Side chains at the interface between a nanobody and myotubularin related protein 7

Target, myotubularin related protein 7 (possibly a single domain): MEHIRTPKVENVRLVDRVSPKKAALGTLYLTATHVIFVENSPDTRKETWILHSQISTIEKQATTATGCPLLIRCKNFQIIQLIIPQERDCHDVYISLIRLARPGS

Starting binder, a nanobody: QVQLQESGGGLVQAGGSLRLSCAASGSTSSIDLMGWYRQAPGKQRELVAVIFLGLTRYADSVKGRFTISRDNAKNTVYLQMDSLRPEDTAVYYCNAQSLRNPLPAYWGQGTQVTVSS

In silico complex, binder last:
Amino acid sequence: MEHIRTPKVENVRLVDRVSPKKAALGTLYLTATHVIFVENSPDTRKETWILHSQISTIEKQATTATGCPLLIRCKNFQIIQLIIPQERDCHDVYISLIRLARPGS
Amino acid sequence: QVQLQESGGGLVQAGGSLRLSCAASGSTSSIDLMGWYRQAPGKQRELVAVIFLGLTRYADSVKGRFTISRDNAKNTVYLQMDSLRPEDTAVYYCNAQSLRNPLPAYWGQGTQVTVSS
């Protein structure tokens, strides 16, 4: 049985819903205050920071061969999609975000 | 298991500077993320700055004026506040977090910063 040792999930893809062909491969960190995504890019280290309090809705979609999609909508109308490779990790992240962000859906 | 002690607050004139410190004690080897929040009277507590794995994030209202830094040897986080404005007046709280289940987070008691015109 695999466990998330920390709220850290590797090999996550971040898809910008505005530019969906631009997927970044990186590491997802779940903290008590933020969701943090850090790109694995050797040329740049770009980060995406989302305060839990700025999350409006969180939707988990059915797992496919490419992974488990998790859609996050923010109060500032930002929309991002994460593709998490393992279903168990995706479920754990989803449940944790629901509890931490307490979205209004 | 982690205790946070803030210091460095006080009264300062607009345009002045202050340096806040937050020393962590106890089980500090597990601290992954540290930050500063503030709460002005009648307002909600808001993020000021956070540091994680050498990465920093600032509230828009303080970018370019405030600098967060961390001394891992002393288990201490600092907030250098320059070009202070009356709207920076608030109680400043230190935050520390471990990135492991159940995501424990610790808060200091707060230190008052008052910026007079």
């Amino acid at each position: 049985m695999e466990h998330i040792r920390t709220p850290k999930v590797e090999n996550v893809r971040l898809v910008d819903r505005v530019s969906p062909k631009k997927a970044a491969l990186g590491t997802l960190y779940l903290t008590a205050t933020h969701v943090i995504f850090v790109e694995n890019s050797p040329d740049t280290r770009k980060e995406t920071w989302i305060l839990h309090s700025q999350i409006s809705t969180i939707e988990k979609q059915a797992t496919t061969a490419t992974g488990c999609p998790l859609l996050i909508r923010c109060k500032n109308f930002q929309i991002i999609q994460l593709i998490i490779p393992q279903e168990r990790d995706c479920h754990d992240v989803y449940i944790s975000l629901i509890r931490l962000a307490r979205p209004g859906s | 298991q982690v205790q946070l002690q803030e210091s460095g607050g006080g009264l300062v004139q607009a345009g002045g500077s202050l340096r806040l410190s937050c020393a962590a004690s106890g089980s500090t080897s597990s601290i992954d993320l540290m930050g500063w929040y503030r709460q002005a009277p009648g307002k909600q507590r808001e993020l000021v700055a956070v540091i994680f794995l050498g990465l920093t994030r600032y509230a828009d209202s303080v970018k370019g004026r405030f600098t967060i830094s961390r001394d891992n040897a002393k288990n201490t986080v600092y907030l250098q506040m320059d070009s202070l404005r009356p709207e920076d007046t608030a109680v400043y709280y230190c935050n520390a977090q471990s990135l492991r289940n159940p995501l424990p987070a610790y808060w200091g008691q707060g230190t008052q910063v008052t910026v007079s015109s």

The site combined strand residues of the target, including Y29, H34, I36, V38, E47 and W49, with loop residues near its N-terminus and at T31 to T33. The nanobody initially laid CDR2 across the strands and CDR3 against the loops. Numbering runs sequentially along each chain and follows no antibody scheme.

All structures and effects came from computation, and none was confirmed by experiment. Each variant carried mutations in the nanobody and was compared with the reference, the best design up to that point, beginning with the starting sequence.

The first variant was L99I+R100Y, in CDR3. L99 had rested on the target's Y29 and T31, while R100 grazed its P7. Predicted affinity was far lower. No reliable binding pose emerged, so there were no new contacts to examine. Isoleucine branches closer to the backbone than leucine and may have fitted poorly, but the tyrosine could equally have been responsible.

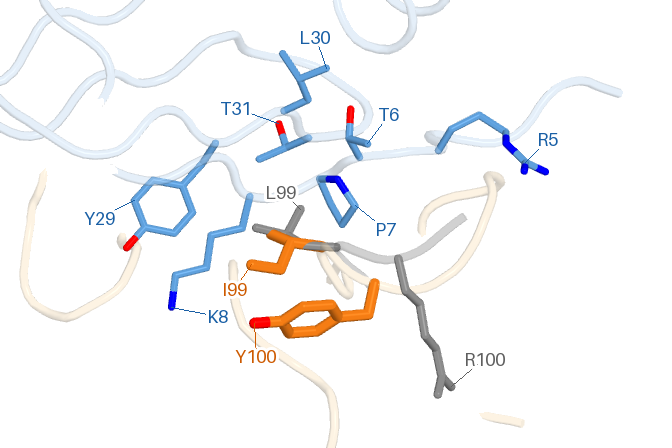
L99I+R100Y near target P7, Y29 and T31, with old side chains in gray, new ones in orange and target residues in blue. Only one of the repeated predictions is pictured each time, with dashes for its possible hydrogen bonds; the text counts only contacts that most of the models share.

T56W+R57N changed CDR2, where T56 had no lasting contact and R57 lay against the target's W49. The pair was computed to be favorable and became the reference. N57 kept the packing on W49, and W56 brushed the target's E47 and W49. In CDR3, N101 gained contact with target H3. A compact side chain at 57 may have covered the indole ring with less loss of flexibility than arginine, though the two mutations could not be separated.

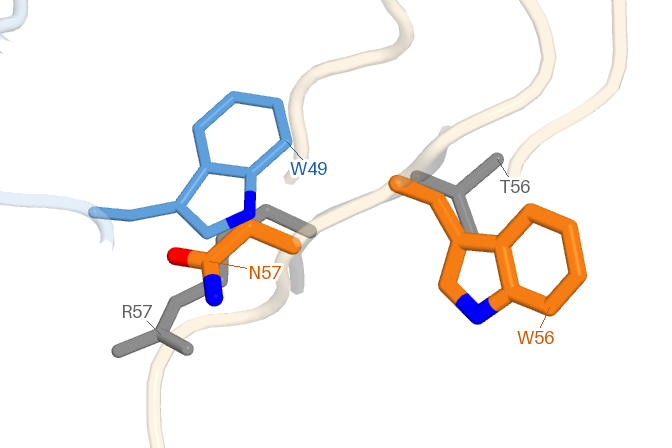
T56W+R57N beside target W49.

N101L+L103V came next. N101 had touched the target's H3 and I4 and hydrogen bonded to the I4 backbone, while L103 lay on target I4 and T31. This variant was expected to be a stronger binder, and it became the reference, carrying W56 and N57 with it. L101 spread over target I4, R5 and P7. V103 retained the packing at its position and formed a backbone-to-backbone hydrogen bond with target M1. Together they probably seated CDR3 better along the target's N-terminal segment, which offers both nonpolar side-chain surface and backbone bonding groups.

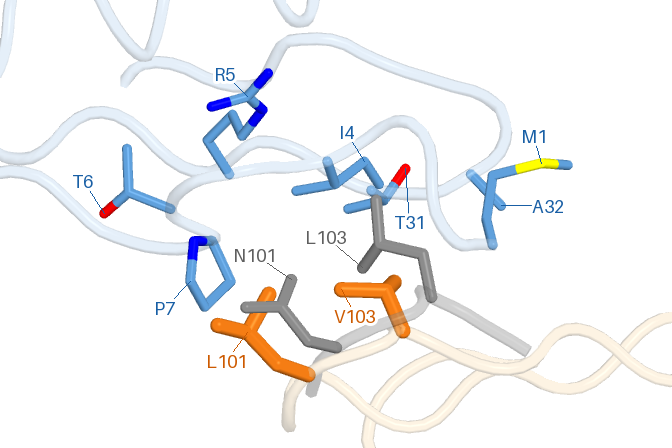
N101L+L103V with target M1, I4, R5, P7 and T31.

In L101G+P102L, the leucine being replaced had covered target I4, R5 and P7, and the proline's backbone had bonded to that of target M1. Predicted affinity fell sharply. G101 made no consistent contact, L102 only skimmed target E2, H3 and I4, and the binder's V103 left target T31. Removing a packing side chain along with proline's rigid ring likely loosened the loop.

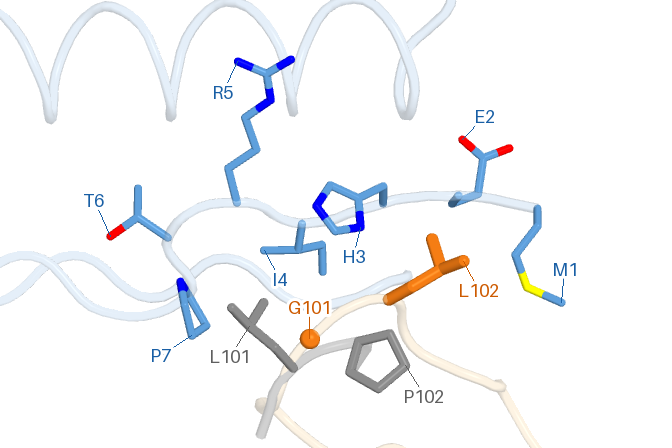
L101G+P102L along target residues M1 to P7.

N57L+L99F altered residues that sat on the target's W49 and T31, respectively. The combination was computed to be highly unfavorable. The model could not place the nanobody with confidence, leaving the cause unclear. Both mutations added nonpolar bulk, which helps only where there is room for it.

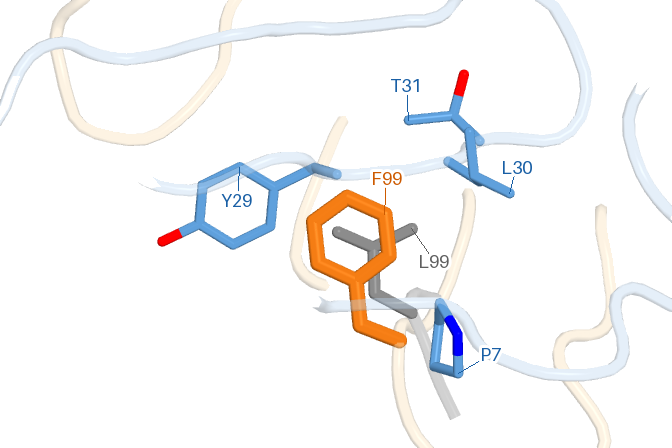
L99F near target P7, Y29, L30 and T31.

N57L+L101F again replaced the asparagine on target W49, now together with the leucine over target I4, R5 and P7. A much weaker binder was expected, and again no dependable pose was found. The repetition cast suspicion on leucine at 57, but each time its partner mutation had also changed an interface residue.

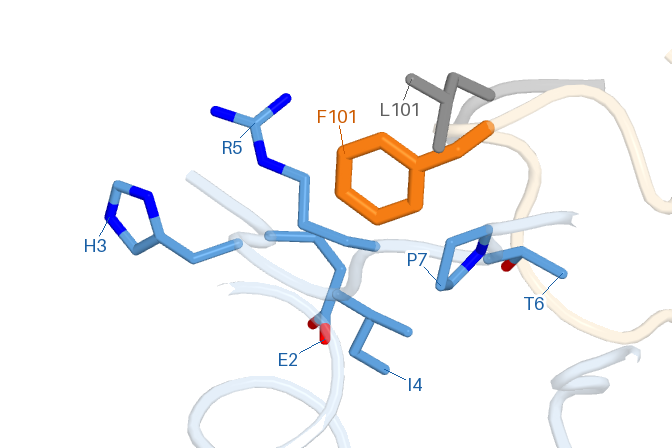
L101F beside target residues E2 to P7.

P104F+A105V involved two CDR3 residues with only glancing contacts, P104 with target M1 and A105 with target A32. Predicted affinity was essentially unchanged, and the reference was kept. F104 still only grazed M1. V105 settled against target E2, but the binder's L101 lost target I4 and its V103 lost target T31. The gain at the edge may have been offset by these losses.

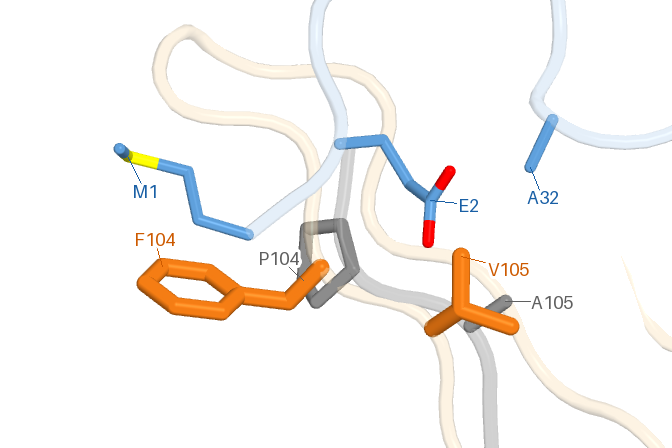
P104F+A105V with target M1, E2 and A32.

F52H+L101Q changed one residue in each of the two loops. F52 had nestled among the target's Y29, I36 and W49, and L101 lay over its I4, R5 and P7. These mutations were computed to be strongly unfavorable, with no credible pose. Both put polar groups where hydrocarbon had met the target, and burying such groups without hydrogen-bond partners is costly. That was a plausible cause, though neither mutation was isolated.

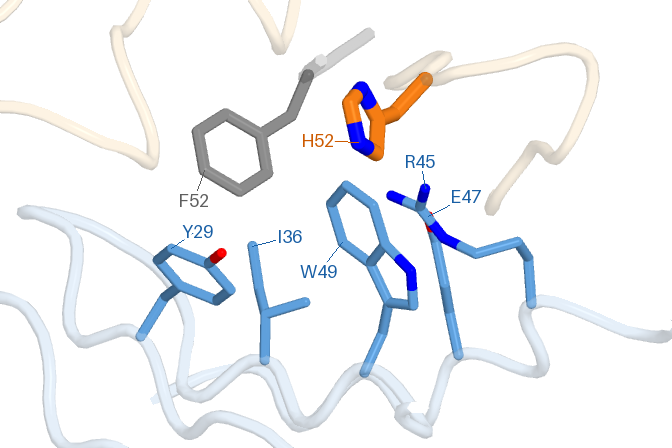
F52H among target Y29, I36, E47 and W49.

W56M+P102V replaced a tryptophan lightly touching target W49 and the proline bonded to the target's M1 backbone. Predicted affinity was lower. M56 touched W49 just as lightly. V102 leaned on target E2 in place of the M1 bond, and the binder's L101 came away from target I4, R5 and P7. Since the contact changes clustered in CDR3, the proline may have been holding its neighbor in position.

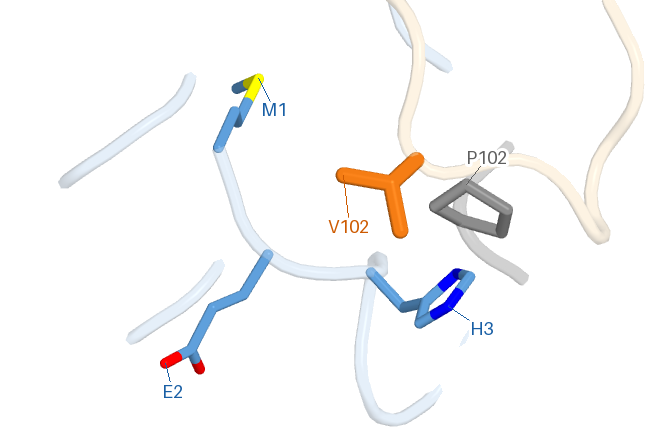
P102V next to target M1, E2 and H3.

L33Y+L55P changed the CDR1 leucine on target T31 and the CDR2 leucine on target V38 and E47. The variant was expected to bind far more weakly, and its placement was too uncertain to interpret. Tyrosine may have crowded the interface, or proline, which restricts the backbone and lacks an amide hydrogen, may have distorted CDR2.

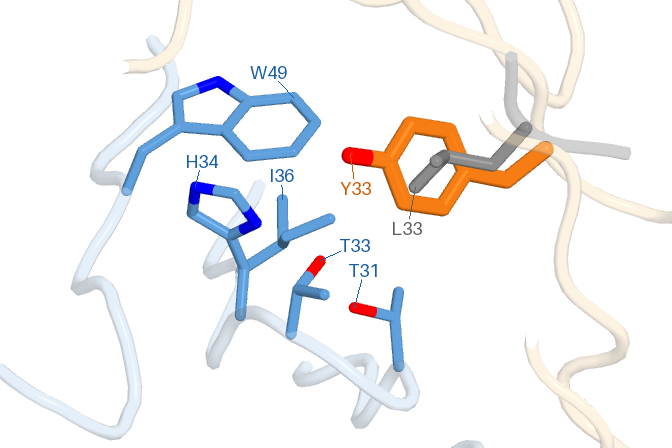
L33Y near target T31, T33, H34, I36 and W49.

With L55Y+N95F, the old residues were L55, against target V38 and E47, and N95, at the fringe of target T33. Predicted affinity dropped steeply. Y55 kept both contacts and reached target R45, while F95 found no stable partner. The binder's Y37 and Q97 lost their hydrogen bonds to T33, its L99 moved from target T31 to Y29, and its V103 met target P7. The extra packing apparently did not make up for the disruption around T31 and T33.

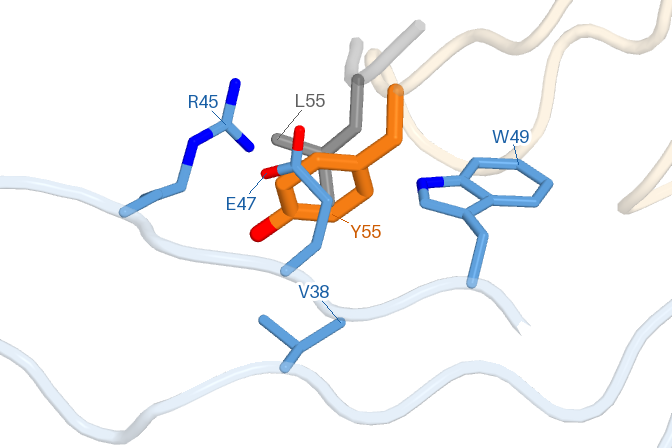
L55Y with target V38, R45, E47 and W49.

L101F+P102L returned to the leucine on target I4, R5 and P7 and the proline bonded to target M1. It was computed to be very unfavorable. F101 only brushed R5 and P7, and L102 rested on target H3. The binder's V103 lost target I4 and T31, and its Y37 lost the bond to target T33. As in the earlier replacements of P102, neighboring residues gave up packing, suggesting that the proline helped shape the loop.

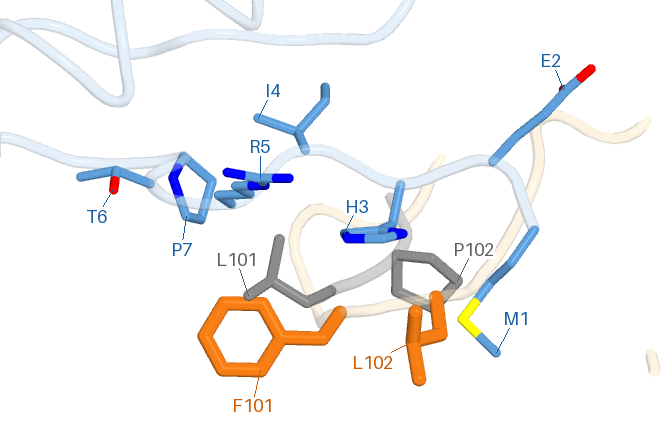
L101F+P102L alongside target residues M1 to P7.

L99D+P102G replaced the leucine on target T31 and that same proline at target M1. This was expected to be a far weaker binder. D99 formed a salt bridge with target R5 and backbone hydrogen bonds with target T6, while G102 scarcely met target H3. The whole pose shifted, gaining some packing on target T31 and W49 but breaking the binder's links from Y37 to target T33, L55 to target V38 and Q97 to the target's A32 backbone. The new ion pair probably could not repay that rearrangement.

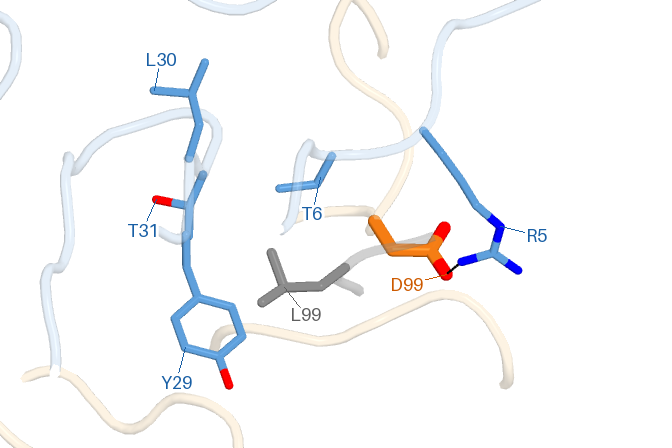
L99D near target R5, T6, Y29 and T31.

In L53R+Q97D, L53 had been in faint contact with target Y29, whereas Q97 lay on target A32 and hydrogen bonded to its backbone and to target T33. Predicted affinity was much lower. R53 stayed marginal, and D97 bonded to target T31, T33 and the backbone of A32 and T33. Elsewhere the binder's Y37 lost its T33 bond, L47 left target L51, L55 gained target W49, and L99 traded T31 for target Y29. The shorter, charged aspartate may have been costly to bury and pulled the surfaces out of register, although R53 could have contributed.

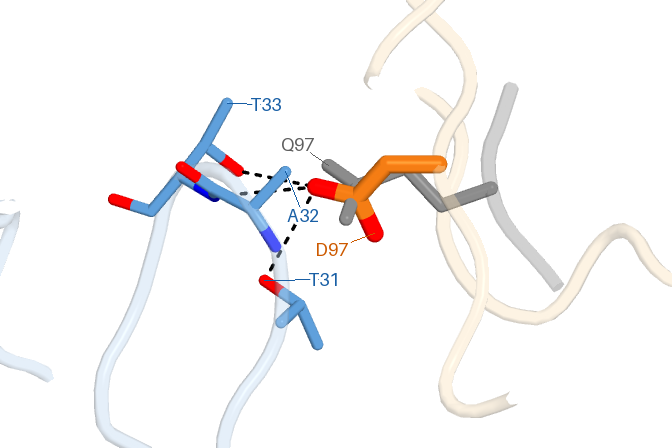
Q97D with target T31, A32 and T33.

L55R+L101H exchanged the leucine on target V38 and E47 and the one on target I4, R5 and P7. The pair was computed to be unfavorable. R55 preserved the packing and added a salt bridge to E47, but H101 had no persistent contact. The binder's L99 and V103 both left target T31, despite new contacts from Q97 to T31, L99 to target Y29 and P102 to I4. Lost CDR3 packing probably outweighed any benefit from the charge pair.

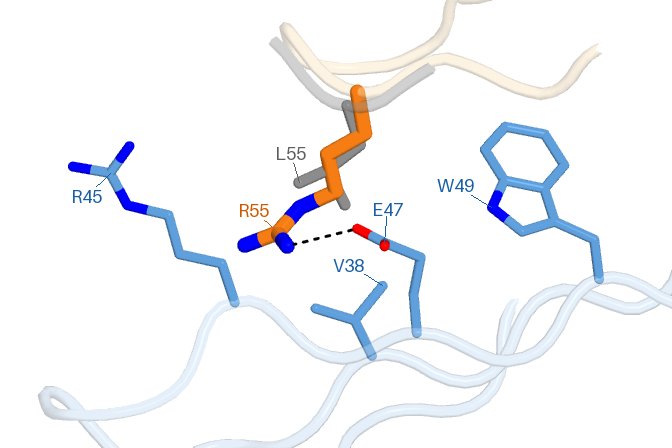
L55R near target V38, R45, E47 and W49.

F52I+L55Y altered the CDR2 residues facing the strands, F52 on target Y29, I36 and W49, and L55 on target V38 and E47. Expected binding was far weaker, and no trustworthy pose was obtained. Isoleucine is nonpolar but lacks a flat ring, so shape may have mattered at 52. However, Y55 had already appeared in another strongly disfavored variant.

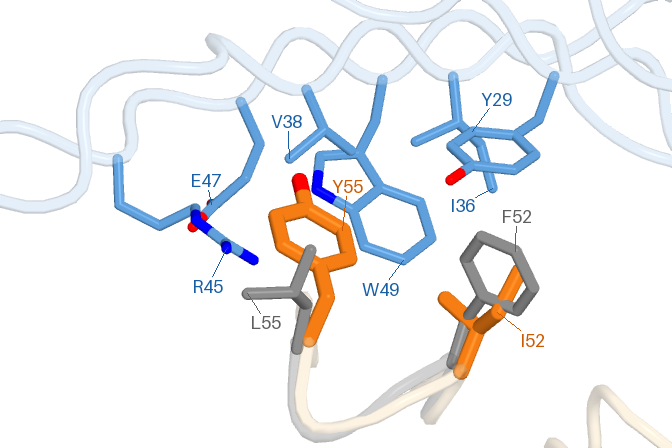
F52I+L55Y laid onto the earlier design's pose, with target Y29, I36, V38, E47 and W49.

L101W+V103T changed L101, over target I4, R5 and P7, and V103, which packed on target I4 and T31 and bonded to the target's M1 backbone. The pair was computed to be about neutral and was not carried forward. W101 covered target H3, I4 and R5, while T103 packed on I4 and P7 and hydrogen bonded to the I4 backbone. The binder's L99 gained target P7 and Y29, and P102 formed a backbone hydrogen bond to H3. The loop seemed to have found an equivalent arrangement, so size alone was unlikely to explain the earlier results with F101.

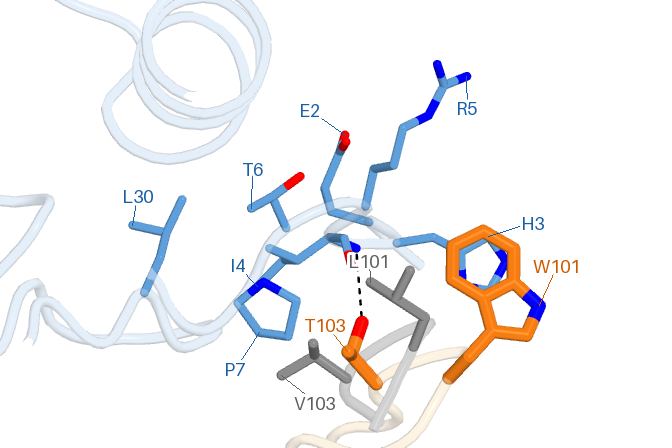
L101W+V103T with target H3, I4, R5 and P7.

V103H+P104I replaced the valine engaging target M1, I4 and T31 and the proline just reaching M1. Predicted affinity was greatly reduced. H103 lay on target L30 and kept none of valine's contacts, and I104 had no regular partner. Since P104F had been tolerated in another pairing, histidine was the likelier cause, perhaps because its polar ring fitted poorly where leucine, valine and threonine had sat.

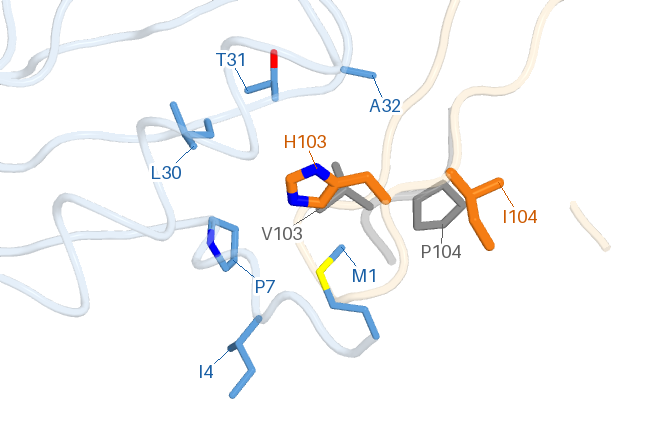
V103H+P104I near target M1, I4, L30 and T31.

V50L+P102L combined a change at the valine against target H34 and W49 with another at the proline bonded to target M1. It was computed to be highly unfavorable, and the model settled on no convincing pose. Leucine may have overfilled the space at 50, but every earlier replacement of P102 had also accompanied a predicted loss.

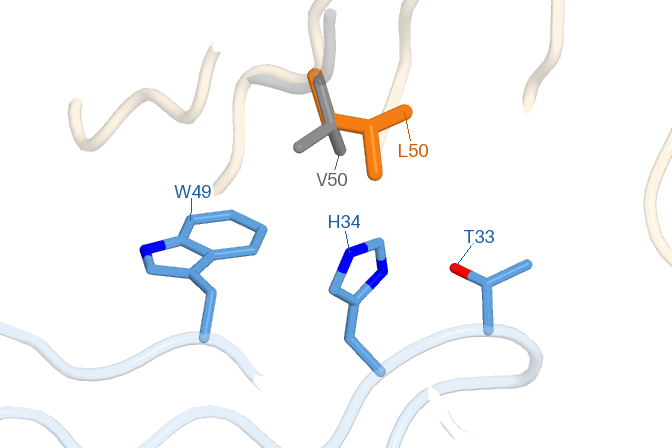
V50L beside target T33, H34 and W49.

The best design overall carried T56W+R57N+N101L+L103V. It was expected to be a much stronger binder than the starting nanobody, although its modelled interface was only moderately confident.

Final sequence: QVQLQESGGGLVQAGGSLRLSCAASGSTSSIDLMGWYRQAPGKQRELVAVIFLGLWNYADSVKGRFTISRDNAKNTVYLQMDSLRPEDTAVYYCNAQSLRLPVPAYWGQGTQVTVSS

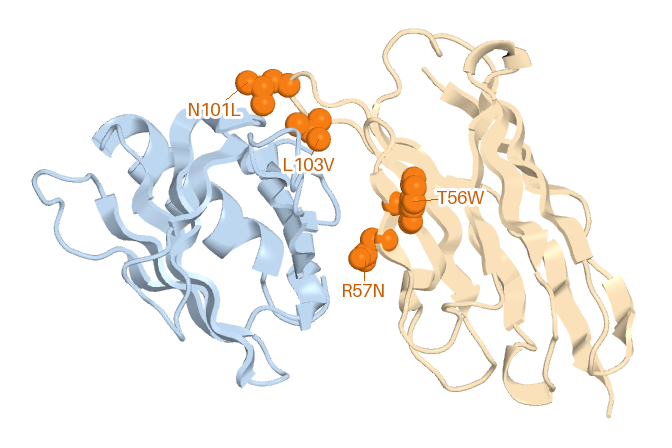
The final complex, with the target in pale blue, the binder in pale orange and the side chains that differ from the start as orange spheres.

On the target's strands, the predictions favored close, mostly nonpolar packing: the binder's F52 ring among target Y29, I36 and W49, V50 against target H34 and W49, L47 on target H34 and L51, and L55 on target V38 and E47. Beside target W49, they preferred a compact, polar N57 paired with W56. Around target T31 to T33, they favored neutral hydrogen-bonding side chains at binder Y37 and Q97, with L33 and L99 resting on T31.

Along the target's N-terminal segment, the predictions favored leucine at binder position 101, a rigid proline at 102 and a small branched residue at 103, with W101 plus T103 an equivalent alternative. They argued against replacing P102, putting glycine, glutamine or histidine at 101, or disturbing F52, L55 and L99. New salt bridges and hydrogen bonds did not raise predicted affinity when established contacts were lost. Because the mutations always came in pairs, these preferences are firmer for the combinations than for any single residue.